Side-chain changes in a minibinder for an ArsR family regulator

The target is a bacterial DNA-binding transcriptional regulator of the ArsR family, or possibly one domain of it: MTPSLSAPTEVGGLHRCAEQGPEESRPAEARDRLLRAEEASRLADLFRLLGDPTRAQLLYALLESGELCVCDLASVVEVTDTAVSHALRLLRTAGIVTSRRSGRMIYYRLADAHVRMLLDLSREHLRHELPRHEHFTAYPVEGA

The starting binder has 64 residues: SSLPAFIIFLLIMYYLLRNGNLDKAEKVKDEYFSRVPDDPYSRKMYKKFKEMIESAKKEKEARS

A model of the two together, with the target as the first chain:
């Protein structure tokens, strides 16, 4: 009997690993219950649209300039007109940008104040989170 | 707070505010800010969202 008691102590605790991790333990099921599957799908689509550097650059160009046509956007972001047109179609379908025709030109802009808020606050937070302390600048510490 | 956590919060708030789900927006705001450090930046952000929700509530009531 006794030997069984001294068997592998980690029998019940396999390597739980810290694969979990964040400090907020994620009892998060309350949070998960606040997101229905359809809401989670819509949110995931927004993440996917906003998680592309080229689309992000287009959106911030519109934030700064107000309205731009495809050619101006392509010039500012330094990509092809075709890539811009494709990105704008995705962004318009998601309601992030809108367009208007003026003569022969089509101008794109951010759809509303909520989109502007999203972009402004994302950038403000990014700049807050990237500490300036040591820019692993390519500057070798010359005093060395 | 980390950039990914803030972006997730911001997208949730964007969705809720755009759809007029103001009661849930209030709850999400309070939950998020209860978990972040209390510093001047976080207070500034909290105030922005509080004011946005309050303005949206007043506009909704004015249409009644």
């Amino acid at each position: 009997m006794t030997p069984s008691l001294s068997a592998p102590t980690e029998v019940g605790g396999l390597h739980r690993c810290a694969e979990q991790g964040p400090e907020e333990s994620r009892p998060a099921e309350a949070r998960d219950r606040l997101l229905r599957a359809e809401e989670a799908s819509r949110l995931a689509d927004l993440f996917r649209l906003l998680g592309d550097p080229t689309r992000a650059q287009l959106l911030y160009a519109l934030l700064e300039s107000g309205e731009l046509c495809v050619c101006d956007l392509a010039s500012v972001v330094e990509v092809t007109d075709t890539a811009v047109s494709h990105a704008l179609r995705l962004l318009r379908t998601a309601g992030i940008v809108t367009s208007r025709r003026s003569g022969r030109m089509i101008y794109y802009r951010l759809a509303d104040a909520h989109v502007r808020m999203l972009l402004d606050l994302s950038r403000e937070h990014l700049r807050h989170e990237l500490p300036r302390h040591e820019h692993f600048t390519a500057y070798p510490v010359e005093g060395a | 707070s980390s950039l990914p956590a803030f972006i997730i919060f911001l997208l949730i708030m964007y969705y809720l505010l755009r759809n007029g789900n103001l009661d849930k927006a209030e709850k999400v705001k309070d939950e998020y800010f209860s978990r972040v450090p209390d510093d001047p930046y976080s207070r500034k952000m909290y105030k922005k969202f509080k004011e946005m929700i309050e303005s949206a509530k007043k506009e909704k009531e004015a249409r009644s």

The site is mostly helical. The binder's first helix lies across the target's hydrophobic L46, F47, V115 and L118, reaching the charged E39 and R42 and the loop at G95. Its third helix covers the target's M117, L121, E124, H125 and H128. All structures and binding outcomes here come from computation, with nothing measured. Substitutions are always in the binder, and each variant is built on and compared with the reference, the best design so far.

1. S2->D, L10->A, Y14->F and Y41->W together are predicted to diminish binding. The variant has no reliable placement, so its contacts are unknown. Alanine may be too small to replace L10 against the target's L118, L121 and S122, but the four effects cannot be separated.

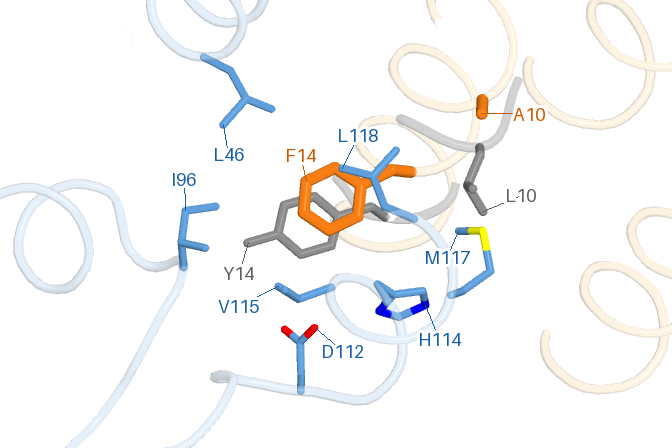
Y14->F and L10->A near the target's L46, H114 and L118, with old side chains gray, new ones orange and target residues blue. Here and below, any dashes link polar atoms that lie close in one sampled model; the text goes by what most predictions agree on, which may be fewer bonds.

2. With I7->V and R18->Q, the predicted effect is negative. The binder's I7 rests on the target's S122, and R18 donates a hydrogen bond to the backbone of the target's G95. Both replacements are shorter, and glutamine lacks the charge, but the uncertain pose cannot show which matters.

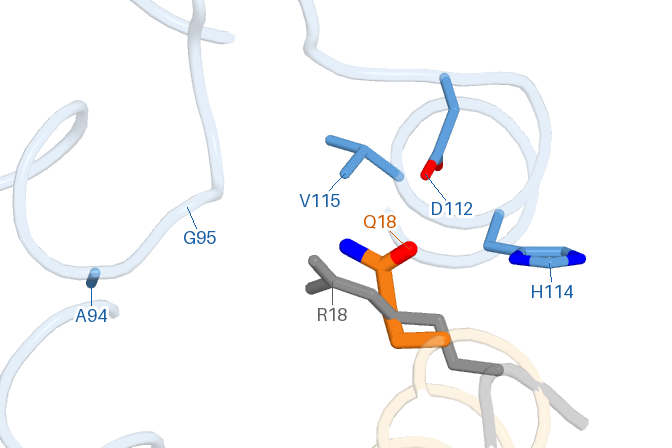
R18->Q beside the target's G95, D112 and H114.

3. I12->R is predicted to boost binding. Isoleucine only grazes the target's L43, whereas arginine lies against it and forms a salt bridge with the target's E39. Its long aliphatic stem and charged tip seem to suit this border between greasy and acidic surface, even though the binder's L3 loses its packing on the target's H125. R12 enters the reference.

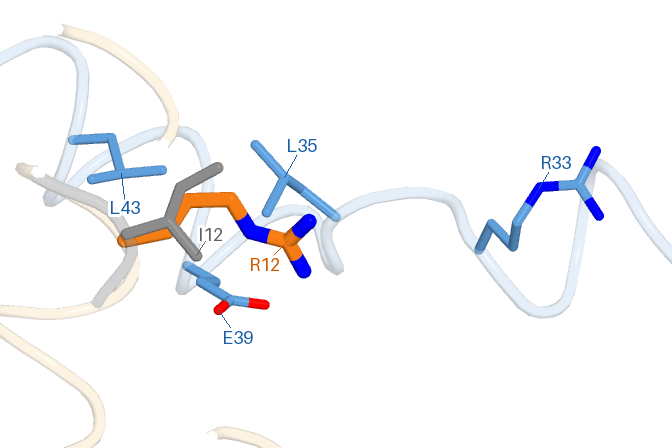
I12->R with the target's L35, E39 and L43.

4. The variant with S1->F and E31->R is expected to be a much weaker binder. S1 only brushes the target's E129, and E31, in the binder's second helix, has no lasting target contact. No dependable complex emerges, and the old contacts do not explain the loss.

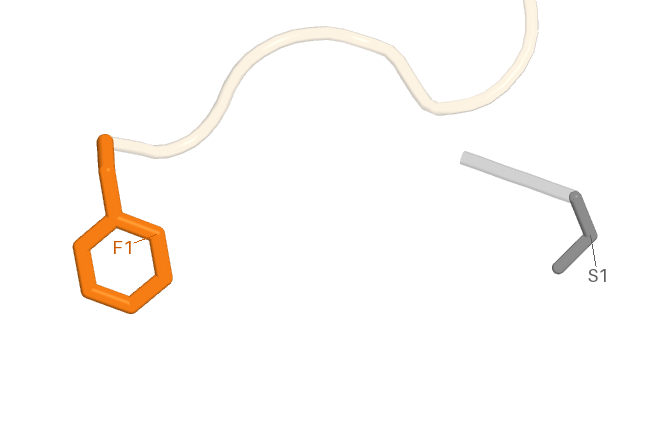
S1->F overlaid on the reference pose, with no target residue near enough to draw.

5. Y41->H is predicted to bind worse. Tyrosine hydrogen-bonds to the target's H125 and sits against H125 and H128. Histidine's smaller ring may reproduce this less well in the present background, though the variant's position is too uncertain to tell.

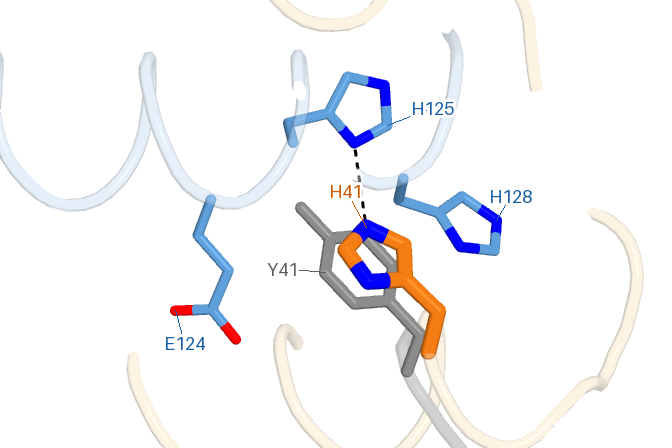
Y41->H next to the target's E124, H125 and H128.

6. Combining F6->H, R18->D and N19->S has a strongly negative predicted effect, leaving the binding mode unresolved. The binder's F6 covers the target's L121 and H125, while R18 and N19 touch only lightly in this reference. A more polar ring at 6, or an acid at 18 near the target's D112, could be responsible.

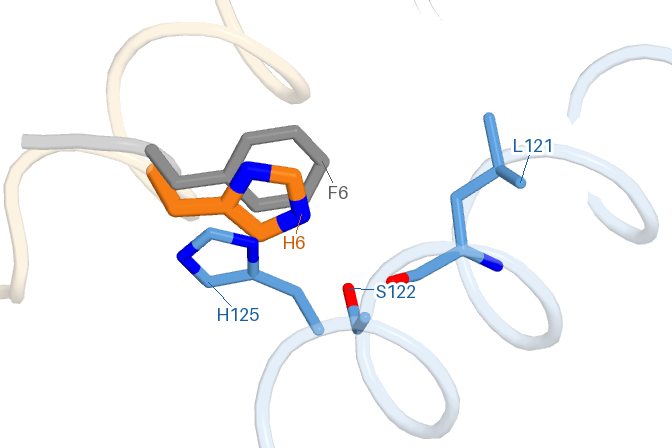
F6->H overlaid on the reference pose, near the target's L121, S122 and H125.

7. R18->W alone is predicted to diminish binding sharply. Arginine merely skims the target's A94, G95 and H114, yet with tryptophan no trustworthy pose remains. This loop edge probably suits a flexible, positive side chain more than a bulky ring.

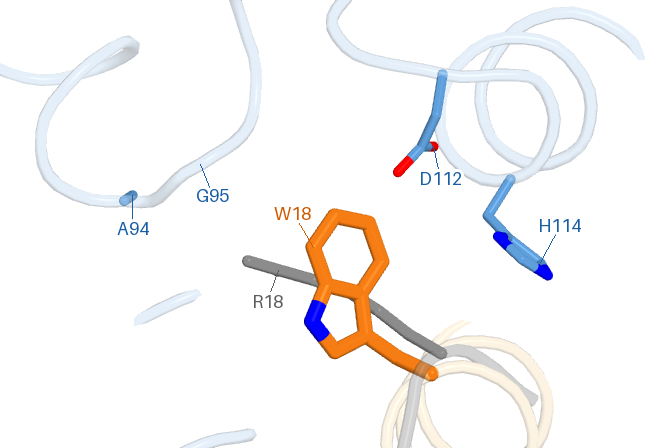
R18->W overlaid on the reference pose, near the target's G95, D112 and H114.

8. L10->V scores far below the reference in predicted binding. Leucine fits against the target's L118, L121 and S122, while the valine variant cannot be placed with confidence. Valine is shorter and less favorable in a helix, so hydrophobicity alone appears insufficient here.

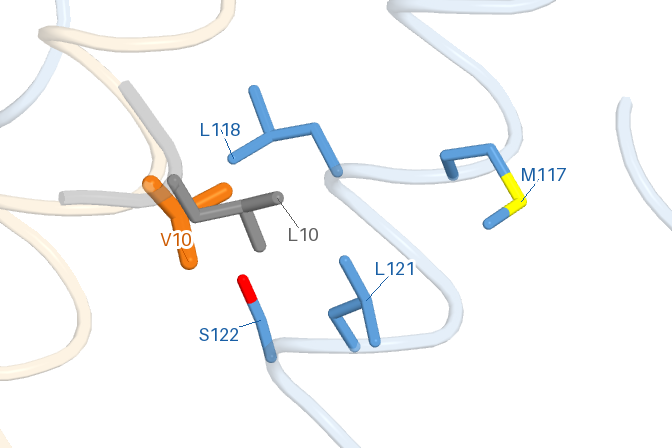
L10->V facing the target's L118, L121 and S122.

9. R18->K with M52->H is expected to give a stronger binder. Lysine turns arginine's light touch into a hydrogen bond to the target's G95 backbone and a salt bridge with D112. Histidine lies on the target's M117, as methionine does. The new polar contacts suggest lysine contributes, though neither substitution is tested alone. Both are kept.

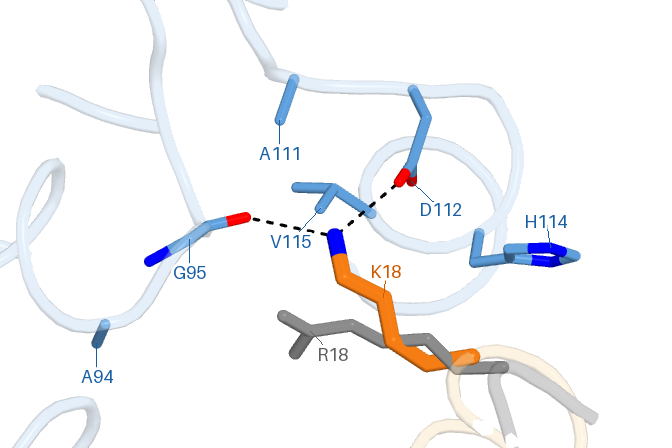
R18->K among the target's G95, D112 and H114.

10. For N19->D, the predicted effect is positive. Asparagine has no persistent partner in this reference, but aspartate forms a salt bridge with the target's R42. The two are almost the same shape, so charge is the likely reason. D19 carries forward.

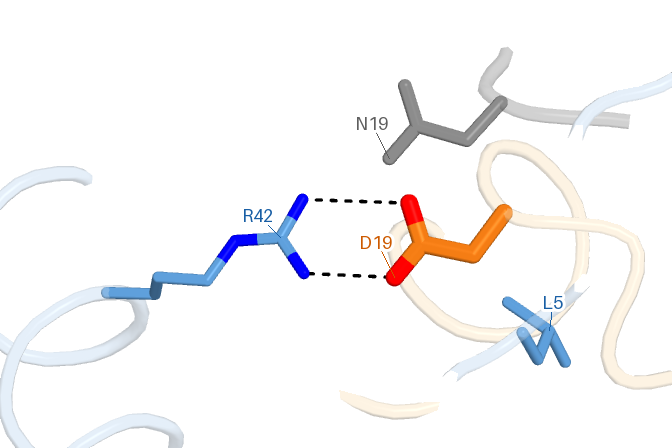
N19->D with the target's R42 and L5.

11. Y41->F is predicted to bind much worse. The ring still lies on the target's H125 and H128 and adds E124, but without the hydroxyl it cannot hydrogen-bond to H125. The binder's K18 also loses its bond to the target's G95, while L3 gains contact with the target's L126. The extra packing apparently cannot replace the polar contacts.

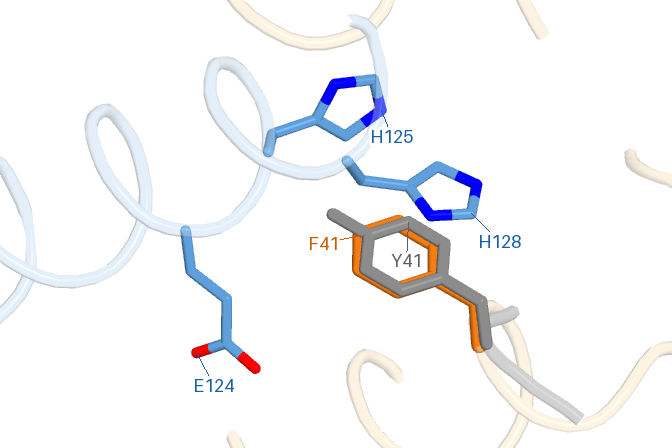
Y41->F against the target's E124, H125 and H128.

12. Y14->I has a large negative effect on predicted binding. Tyrosine spans the target's L46, I96, H114, V115 and L118, and the isoleucine variant finds no convincing pose. A short, branched side chain probably cannot fill this pocket as an aromatic ring does.

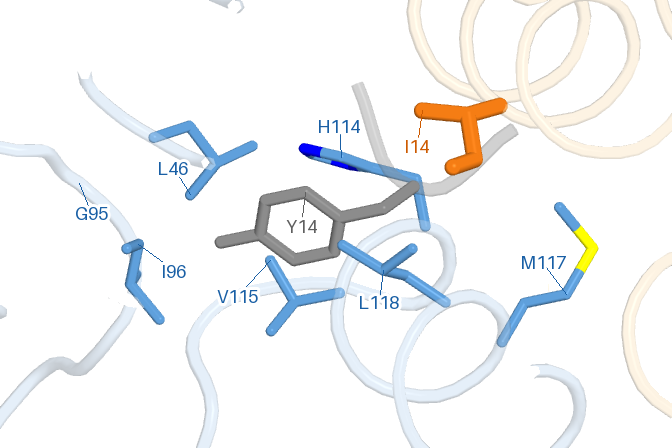
Y14->I near the target's L46, I96, H114, V115 and L118.

13. L17->D, Y41->Q and K44->F yield what is expected to be a far weaker binder. They put a charge where leucine covers the target's H114 and M117, remove the ring beside H125 and H128, and give up the salt bridge with E124. Any of these could hurt, and the new contacts are undetermined.

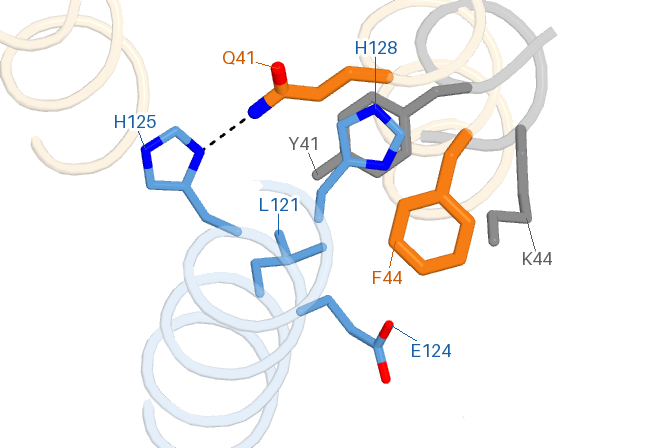
Y41->Q and K44->F near the target's E124, H125 and H128.

14. Y15->W and K18->W are predicted to diminish binding greatly. W15 hydrogen-bonds to the target's E39 but gives up tyrosine's packing on L43 and L46. W18 leans on the target's R42 and H114, abandoning lysine's bonds to G95 and D112. The binder shifts, gaining contacts with the target's A113, M117 and D120 while its I7, L10 and L11 lose packing. The two large rings seem to displace the first helix.

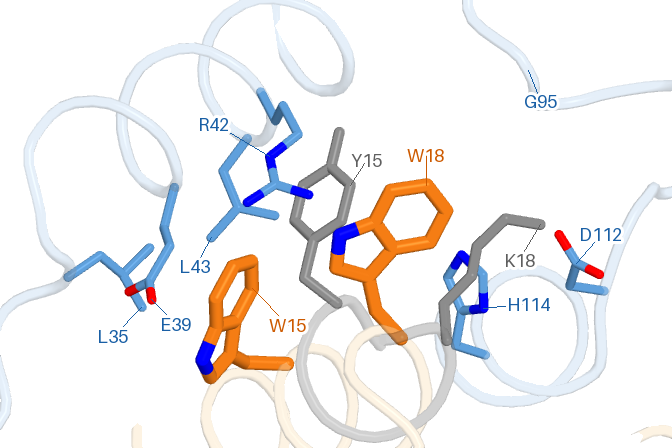
Y15->W and K18->W around the target's E39, R42, D112 and H114.

15. The combination of I7->F, Y15->L and Y41->H scores above the reference in predicted binding. The larger F7 keeps isoleucine's contact with the target's F47 and extends to S122 and L126. L15 preserves tyrosine's packing on the target's R42, L43 and L46, and H41 keeps the hydrogen bond to H125 and packing on H125 and H128. Y41->H alone is unfavorable in variant 5, so its value may depend on context, or the other substitutions may offset it. All three are retained.

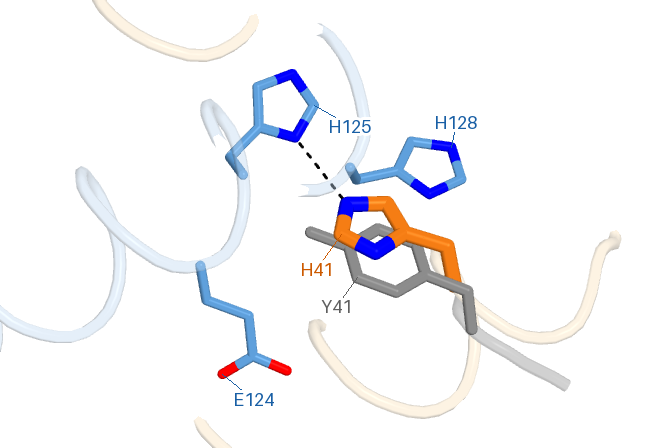
Y41->H alongside the target's E124, H125 and H128.

16. L3->T, L11->G, Y14->F and A56->T together are predicted to bind better. T3 remains peripheral. Glycine surrenders leucine's packing on the target's L46, F47 and L118, while F14 fills the same pocket as tyrosine, suggesting the hydroxyl is dispensable. T56 newly reaches the target's H114, which also gains packing from the binder's K18 and a hydrogen bond from H52. The binder's F7 and I8 lose the target's F47, and H41 loses packing on H125. The gains around H114 may outweigh these losses, but no single substitution can be credited. All four are kept.

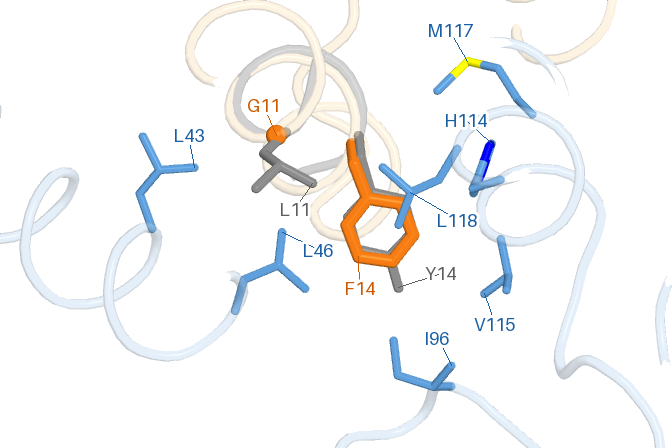
Y14->F and L11->G near the target's L43, L46, H114 and L118.

Variant 16 is the best overall, with a confidently modelled interface and far better predicted binding than the start: SSTPAFFIFLGRMFLLLKDGNLDKAEKVKDEYFSRVPDDPHSRKMYKKFKEHIESTKKEKEARS

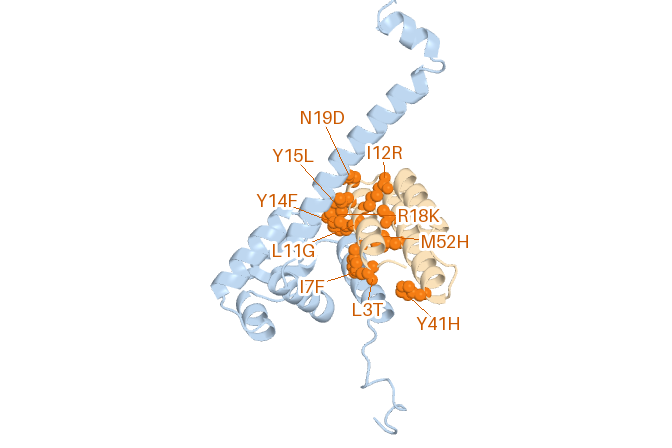
The final complex, with the target pale blue, the binder pale orange and side chains that differ from the start as orange spheres.

The predictions favor a hydrophobic center on the binder's first helix: leucine at 10 against the target's L118 and L121, and an aromatic ring at 14 in the pocket around L46, I96 and V115. The binder's F6, F7, L15, L17, M45 and F49 extend this surface, although their individual contributions are not isolated.

At the rim, the predictions favor complementary charges: the binder's R12 with the target's E39, D19 with R42, and K18 with D112 and the G95 backbone. The binder's K44 and K48 also pair with the target's E124, while H52 and T56 meet the target's H114. Position 41 appears to need a ring that can hydrogen-bond to the target's H125, either tyrosine or, in the later background, histidine. The substitutions to avoid, by these predictions, are shorter branched residues at 10 and 14, tryptophan at 18, and phenylalanine at 41.